Scientist: The surface this antibody Fv covers spans helices, strands and loops of a NIPSNAP protein from Pseudomonadota. The target sequence is: MYVERCTYHCLPDRLPALLDRFRNDTLRLFEKHDFRPLGFFVTEFGQNRPELVYLLAWDSLDQRMAAWQAFRADPEWTVARKKSEEDGFLVDAMSNDILIPTDFSPIR

The starting heavy and light variable domains are: VH: EVQLVESGGGLVQPGGSLRLSCAASGFTIDEYVMHWVRQAPGKGLEWVASIELWEGYISYADSVKGRFTISADTSKNTAYLQMNSLRAEDTAVYYCARQLKPYTIASSGFGYWGQGTLVTVSS VL: DIQMTQSPSSLSASVGDRVTITCRASQSISNYLAWYQQKPGKAPKLLIYSASTLQSGVPSRFSGSRSGTDFTLTISSLQPEDFATYYCQQLYKLPLTFGQGTKVEIK

Predicted starting complex, target first:
């Protein structure tokens, strides 16, 4: 199993709007395209606040590639992102890491 | 070494079409926002279109919306600008540009530019 | 749309002069502003991003600052290679917009 850690560094005061896009659109699109979220978190303490972090589970990197390709091509995503950014960008930078659970991890 | 090489410019009549290419080397275009920027003779810079491939988002200036299409072919590491229904006011040097840092949107500038390709629309 | 208003539109200066160029955004853009240099017949070159961060390979005589919606590019001691046109650009909101440019000429 692979775990993808996605990190969104938000523009000032834009985290609530990003969370709203997740509640109203992104979670549904993740379900539609067979994403397996493990959790969604905001950074309570850290230098890069405001920030959203979420984890996705994958059986293979090919599965990951196919799911993201389908998500990116979905017109519903394009509409949702455009609407959420009518008053400016939400995210100034993103990062992704592909993680392999250790044998002592509860998620393995 | 990062390089961007534009091609496909030329002379075209109003209502015509051209396809611009931006061949990229030294990086993979699916990690960076790619942009087209134009500059009419003796004028300033005008943003035209952007493409971001990791979440899949395309945006256009109002002046070109519906007439121009930005796209990318990751297997060729090349971005494109299809320009249809060309008008005299589209006459410009067209630059492709890459966002400075991977996976950034607002927090970095356009770090790398091609040398541009001239599009002349004349009746 | 966010309008970026540069001033002056042109200026004349001598080698060694301190030069300042101002860019005002029509609304708050936080620090999401870049400065570019362009010489005739050449592509723009990024000087500064995030309002004040100097791009790699750019001489330290260039600096940027922000006060509210006012942004300033400063060249502390103008050199012969600095005669060019300078543009600011906001990256806060679509459409991405440039200032109209400031031409720096030899006096």
């Amino acid at each position: 199993m692979y775990v993808e850690r996605c990190t969104y560094h938000c523009l000032p005061d834009r985290l609530p709007a990003l969370l709203d896009r997740f509640r109203n659109d992104t979670l549904r699109l993740f379900e539609k395209h067979d994403f397996r979220p493990l959790g969604f978190f905001v950074t309570e303490f850290g230098q890069n606040r405001p920030e959203l972090v979420y984890l996705l589970a994958w059986d293979s990197l090919d599965q990951r590639m196919a799911a993201w390709q389908a998500f990116r091509a979905d017109p519903e995503w394009t509409v949702a992102r455009k609407k959420s950014e009518e008053d400016g960008f939400l995210v100034d930078a993103m990062s992704n890491d592909i993680l392999i659970p250790t044998d002592f991890s509860p998620i393995r | 070494e990062v390089q961007l090489v534009e091609s496909g410019g030329g002379l075209v009549q109003p209502g015509g079409s051209l396809r611009l290419s931006c061949a990229a080397s030294g990086f993979t275009i699916d990690e960076y926002v790619m942009h087209w920027v134009r500059q009419a003779p003796g004028k300033g810079l005008e943003w035209v279109a952007s493409i971001e491939l990791w979440e899949g988002y395309i945006s256009y200036a109002d002046s070109v919306k519906g007439r121009f299409t930005i796209s990318a072919d990751t297997s060729k590491n090349t971005a494109y600008l299809q320009m249809n229904s060309l008008r005299a006011e589209d006459t410009a040097v067209y630059y492709c540009a890459r966002q400075l840092k991977p996976y950034t949107i607002a927090s970095s500038g356009f770090g790398y530019w091609g040398q541009g390709t001239l599009v002349t629309v004349s009746s | 749309d966010i309008q970026m208003t540069q001033s002056p539109s042109s200026l004349s200066a001598s080698v060694g002069d301190r030069v300042t160029i101002t860019c005002r955004a029509s609304q708050s853009i936080s620090n999401y502003l870049a400065w570019y240099q362009q010489k005739p017949g050449k592509a723009p070159k990024l000087l500064i991003y995030s309002a004040s961060t100097l791009q790699s390979g750019v001489p330290s005589r260039f600096s940027g600052s922000r006060s509210g919606t006012d942004f300033t590019l400063t060249i502390s001691s103008l050199q012969p290679e600095d005669f060019a046109t300078y543009y600011c650009q906001q990256l806060y909101k679509l459409p991405l917009t440039f200032g109209q440019g400031t031409k720096v000429e030899i006096k």

Colleague: Numbering runs sequentially along each chain, without an antibody scheme. Every structure and outcome here is computed, not measured. The heavy CDR-H2 loop lies against the target's helical residues around Arg72, Trp77 and Arg81. CDR-H3 follows the strand at target Asp92 and Met94, while the light chain covers the loops at target Leu11 and Phe89. Each step is compared with the reference, the best design so far.

Scientist: How does heavy Ile58 to Glu look for binding?

Colleague: Promising: predicted binding improves, making this the reference. Neither side chain at this CDR-H2 position keeps a steady contact with the target, so the contacts don't explain the gain.

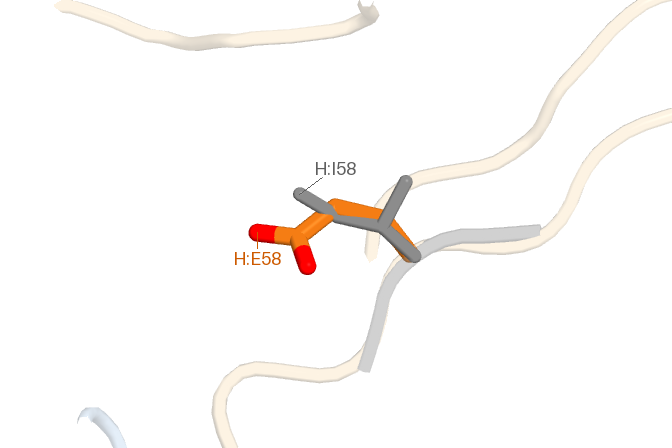
Heavy Ile58 to Glu, with the old side chain gray and the new one orange; target residues, blue in these close-ups, are too distant to appear here. Throughout, dashed lines are the polar contacts of just the one model drawn; the text goes by what most predictions agree on, which may be fewer bonds.

Scientist: Is binding lost with heavy Leu53 to Met plus light Tyr32 to Asn?

Colleague: No, it's predicted to be roughly preserved, and the reference stays. Heavy Met53 gains a backbone hydrogen bond to target Arg72. In CDR-L1, Tyr32 rests against target Leu11 and Pro12 and hydrogen-bonds to Asp92, whereas the smaller Asn only grazes Leu11. Gain and loss may cancel.

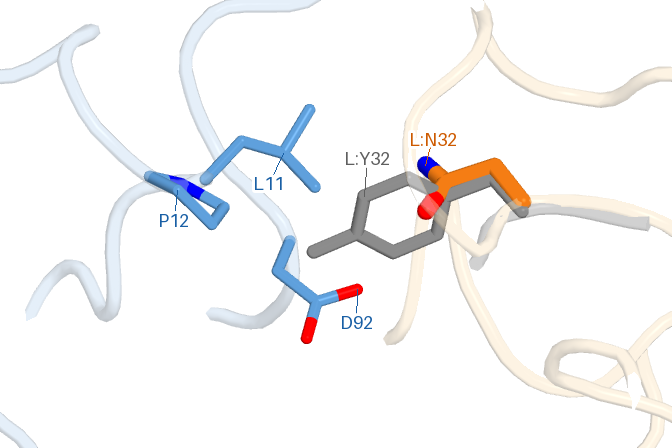
Light Tyr32 to Asn, with target Leu11, Pro12 and Asp92.

Scientist: Will the target be bound less tightly after heavy Leu53 to Phe and Trp54 to Phe?

Colleague: No, more tightly in the prediction, so both edits enter the reference. Both new residues make backbone hydrogen bonds to target Arg72. Where Trp54 leans on target Met94, Phe54 also reaches Tyr8, Ser95 and Asn96, and nearby heavy Glu55 gains a salt bridge to target Arg21. The loop seems better seated, though this step can't divide the credit.

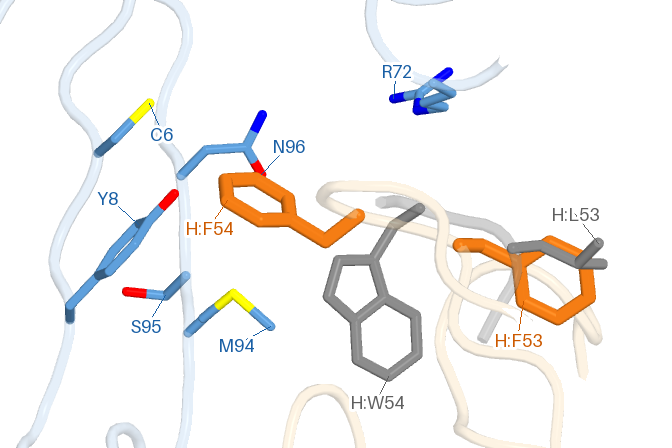
Heavy Trp54 to Phe and Leu53 to Phe, with target Tyr8, Arg72, Met94 and Asn96.

Scientist: Light Ser30 to Tyr: keep or toss, binding-wise?

Colleague: Either. Predicted binding hardly moves, so Ser stays. The larger ring turns a glancing CDR-L1 contact with target Pro12 into real packing, which apparently adds little.

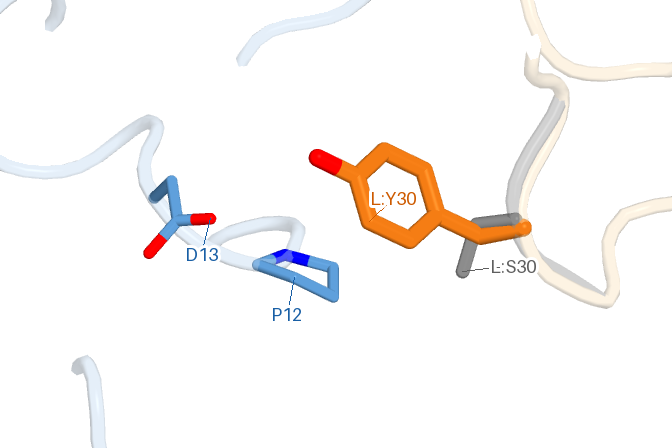
Light Ser30 to Tyr, with target Pro12 and Asp13.

Scientist: How would you describe the impact on binding of returning heavy Phe54 to Trp?

Colleague: Negligible, going by the prediction, and we retain Phe. Trp keeps the backbone bond to target Arg72 and the Met94 contact, but gives up Tyr8, Ser95 and Asn96. Since either ring serves, the earlier gain may owe more to heavy Phe53.

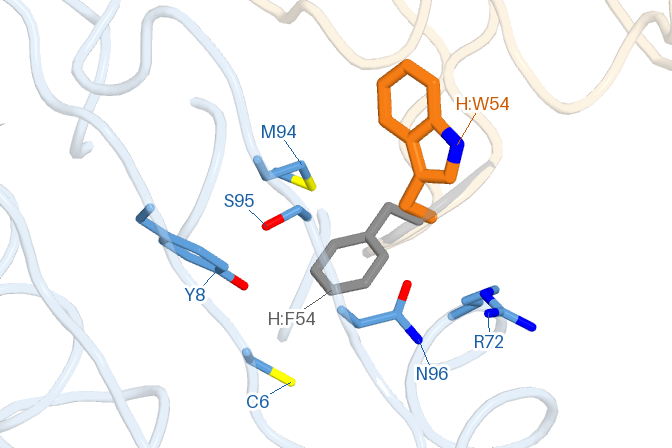
Heavy Phe54 to Trp, with target Tyr8, Arg72, Met94 and Asn96.

Scientist: How do heavy Ile105 to Arg and Ser107 to Lys look for binding?

Colleague: Poor; predicted binding deteriorates sharply, and neither is kept. In CDR-H3, Ile105 nestles against target Phe89 and Met94 and pairs its backbone with Asp92. Arg loses all that, forming a salt bridge with target Glu85 but approaching the positive Arg81. Lys107 trades Ser's hydrogen bonds to target Asp92 for a salt bridge. Long charged side chains probably can't replace that close fit.

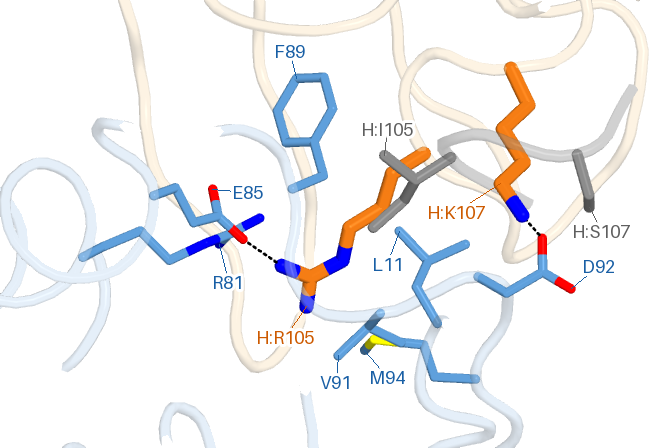
Heavy Ile105 to Arg and Ser107 to Lys, with target Arg81, Glu85, Phe89, Asp92 and Met94.

Scientist: Is binding lost with heavy Tyr57 to Ser and light Tyr92 to Gln?

Colleague: Yes, modelled binding declines, so both tyrosines stay. Heavy Tyr57 lies along the target's helix at Thr78, Arg81 and Lys82, while Ser only brushes Arg81. In CDR-L3, Gln92 preserves the backbone bond to target Phe89 but loses the ring's contacts with Leu11 and Gly88. Either lost ring could be responsible.

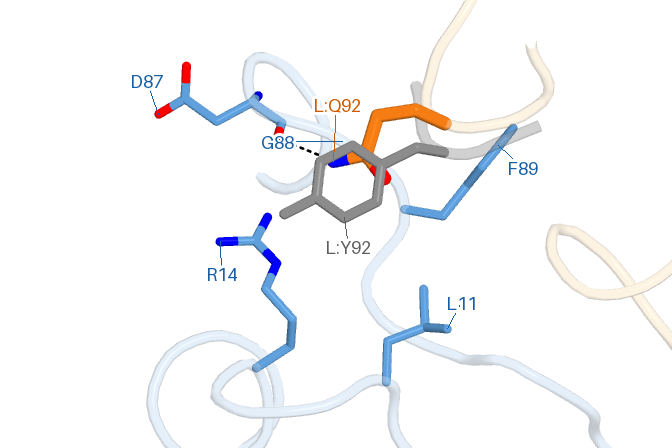
Light Tyr92 to Gln, with target Leu11, Gly88 and Phe89.

Scientist: Will the target be bound less tightly after heavy Gly56 to Ser and light Leu96 to Val?

Colleague: Yes, far less tightly by prediction, so the reference holds. Gly56 makes a backbone hydrogen bond to target Trp77; Ser loses it and meets Arg72 instead. Val96, shorter than Leu, no longer reaches target Phe89 from CDR-L3. The heavy loop may need glycine's flexibility, but the lost hydrophobic contact could matter too.

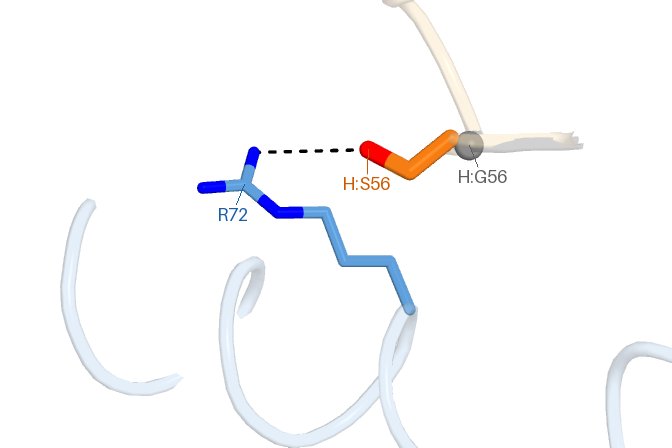
Heavy Gly56 to Ser, with target Arg72.

Scientist: Heavy Phe54 to Asn with Tyr57 to Glu: keep or toss, binding-wise?

Colleague: Toss; computed binding worsens greatly. Asn54 retains the backbone bond to target Arg72 but none of the ring's packing. Glu57 forms a salt bridge with target Arg81 while abandoning Thr78 and Lys82. The added charge pairing seems a poor exchange for broad aromatic surfaces.

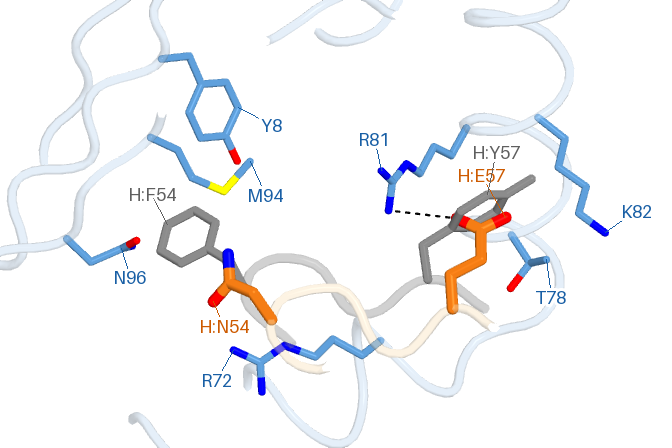
Heavy Phe54 to Asn and Tyr57 to Glu, with target Tyr8, Arg72, Thr78, Arg81, Lys82 and Met94.

Scientist: How would you describe the impact of heavy Glu55 to Gly on binding?

Colleague: Strongly negative, the prediction says, so Glu stays. It forms salt bridges with target Arg21 and Arg81, hydrogen-bonds to Tyr8 and fits against Trp77 and Met94. Gly keeps only the backbone bond to Trp77. This edit stands alone, so the loss traces to this position, where an acid likely suits the neighboring arginines.

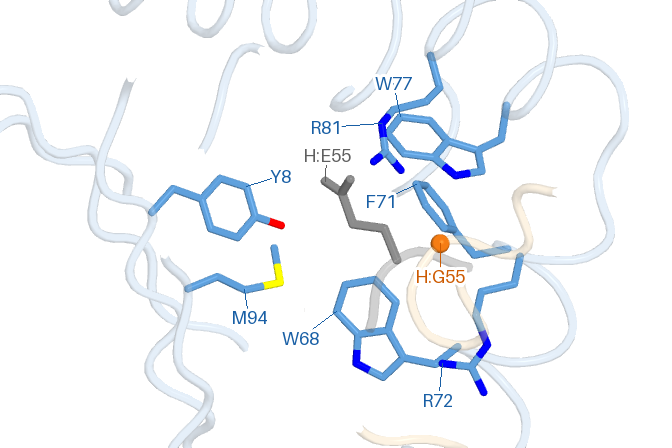
Heavy Glu55 to Gly, with target Tyr8, Trp77, Arg81 and Met94.

Scientist: How do heavy Tyr103 to Asn and Ala106 to Ser look for binding?

Colleague: Promising: binding is expected to improve, and the pair joins the reference. Asn103 keeps Tyr's backbone pairing with target Met94, which needs no ring. Ser106 still bonds through backbone to target Asp92 and adds contact with Leu11, while heavy Thr104 settles against target Asp92 and Ala93. CDR-H3 may follow the strand more closely, though neither edit is isolated.

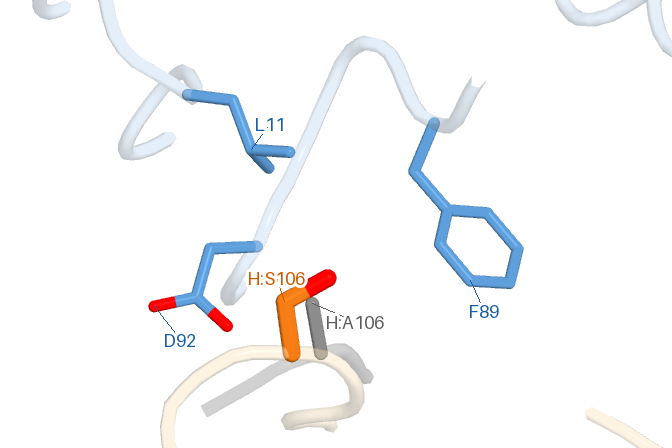
Heavy Ala106 to Ser, with target Leu11, Phe89 and Asp92.

Scientist: Is binding lost with heavy Asn103 to Phe and light Tyr32 to Trp?

Colleague: Yes, predicted binding declines, and both are dropped. Phe103 keeps the backbone pairing with target Met94 and adds packing there. Trp32 holds target Leu11 but loses Pro12, and light Tyr92 slips off Leu11. The extra bulk may disturb the light chain's fit, though either edit could be at fault.

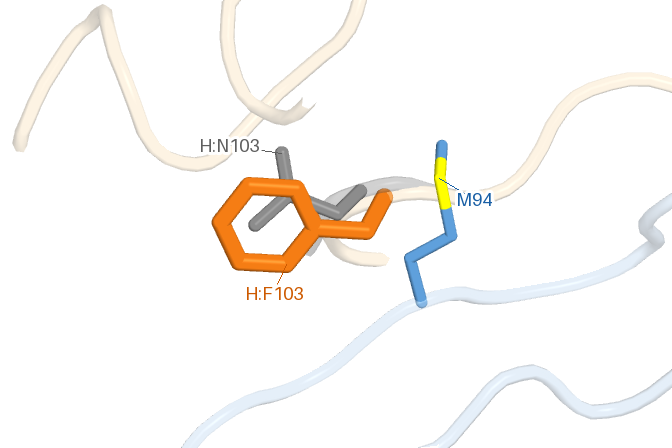
Heavy Asn103 to Phe, with target Met94.

Scientist: Will the target be bound less tightly after heavy Phe54 to Tyr and Tyr57 to Asp?

Colleague: Yes, much less tightly in the model, so the reference is unchanged. Tyr54 gains a hydrogen bond to target Glu4 but leaves Tyr8 and Ser95. Asp57 forms a salt bridge with target Lys82, yet loses Thr78 and sits near the negative Glu85. I suspect position 57, since every design lacking its ring fares worse, though always alongside another edit.

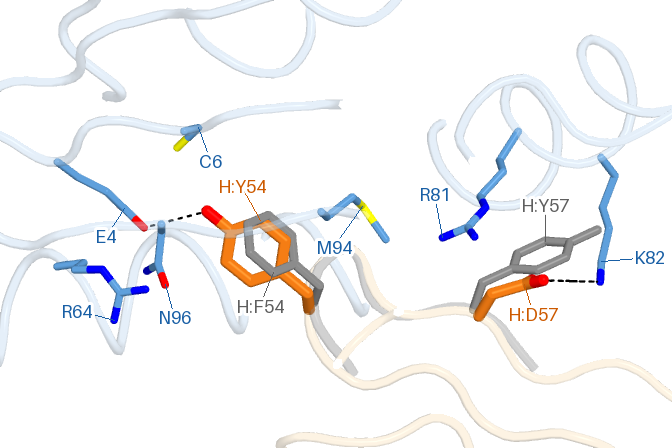
Heavy Phe54 to Tyr and Tyr57 to Asp, with target Glu4, Arg81, Lys82, Met94 and Asn96.

Scientist: Heavy Gly56 to Asn with light Tyr92 to Ile: keep or toss, binding-wise?

Colleague: Toss; predicted binding worsens. Like Ser, Asn56 gives up the bond to target Trp77 and turns to Arg72, here hydrogen-bonding to its backbone. Ile92 keeps the backbone bond to target Phe89, but loses the Leu11 contact and the hydrogen bond that Tyr now makes to Arg14. Both changes plausibly cost something.

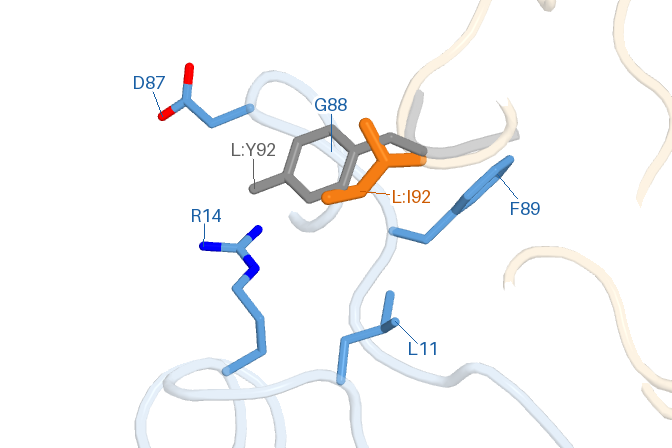
Light Tyr92 to Ile, with target Leu11, Arg14 and Phe89.

Scientist: How would you describe the impact of heavy Phe53 to Ile and Phe54 to Gly on binding?

Colleague: Very negative, as computed, and neither is carried forward. Ile53 loses steady contact, and Gly54 merely skims target Arg72. Their backbone bonds and the ring's packing vanish, and heavy Glu55 loses target Tyr8. The rings probably help position the whole loop.

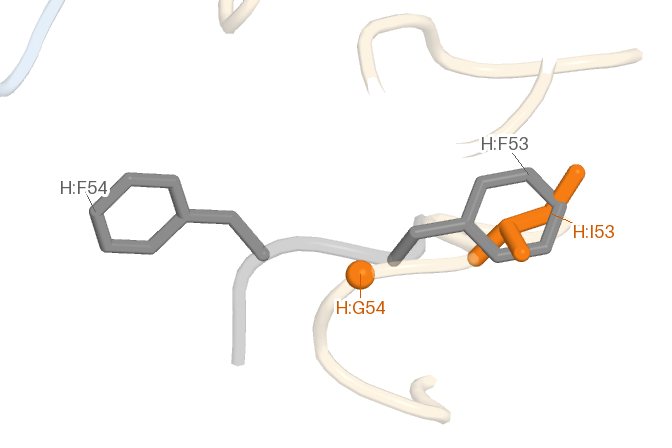
Heavy Phe54 to Gly and Phe53 to Ile, with the old binder laid onto the new pose and no target residue near enough to draw.

Scientist: Which design comes out best overall?

Colleague: The one carrying heavy Ile58 to Glu, Leu53 to Phe, Trp54 to Phe, Tyr103 to Asn and Ala106 to Ser, with the light chain unchanged. It is predicted to bind far better than the start, with a confidently modelled interface. Its sequence is: VH: EVQLVESGGGLVQPGGSLRLSCAASGFTIDEYVMHWVRQAPGKGLEWVASIEFFEGYESYADSVKGRFTISADTSKNTAYLQMNSLRAEDTAVYYCARQLKPNTISSSGFGYWGQGTLVTVSS VL: DIQMTQSPSSLSASVGDRVTITCRASQSISNYLAWYQQKPGKAPKLLIYSASTLQSGVPSRFSGSRSGTDFTLTISSLQPEDFATYYCQQLYKLPLTFGQGTKVEIK

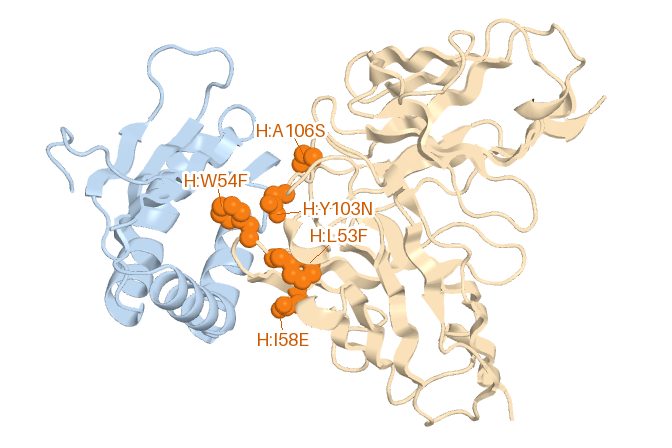
The whole final complex, with the target pale blue, the binder pale orange and side chains that differ from the start as orange spheres.

Scientist: So what does this target want from a binder?

Colleague: In heavy CDR-H2, the predictions favor Glu55 between target Arg21 and Arg81, the clearest single requirement. Around it they favor Phe53, Phe or Trp at 54 over target Met94, Gly56 beside Trp77, and Tyr57 along the helix. Glu58 helps for reasons the contacts don't show.

In CDR-H3, they favor backbone pairing with target Asp92 and Met94, with hydrophobic Ile105 against Phe89 and small polar residues at 103, 106 and 107. On the light chain, they favor Tyr92 beside target Leu11 and Leu96 reaching Phe89, while positions 30 and 32 show no gain from larger rings.

Most of these preferences rest on paired edits, so they are tentative. The predictions argue against removing heavy Glu55, stripping the CDR-H2 rings, adding a side chain at heavy 56, or trading close packing for long positive residues in CDR-H3 or acids at heavy 57, even when a salt bridge forms.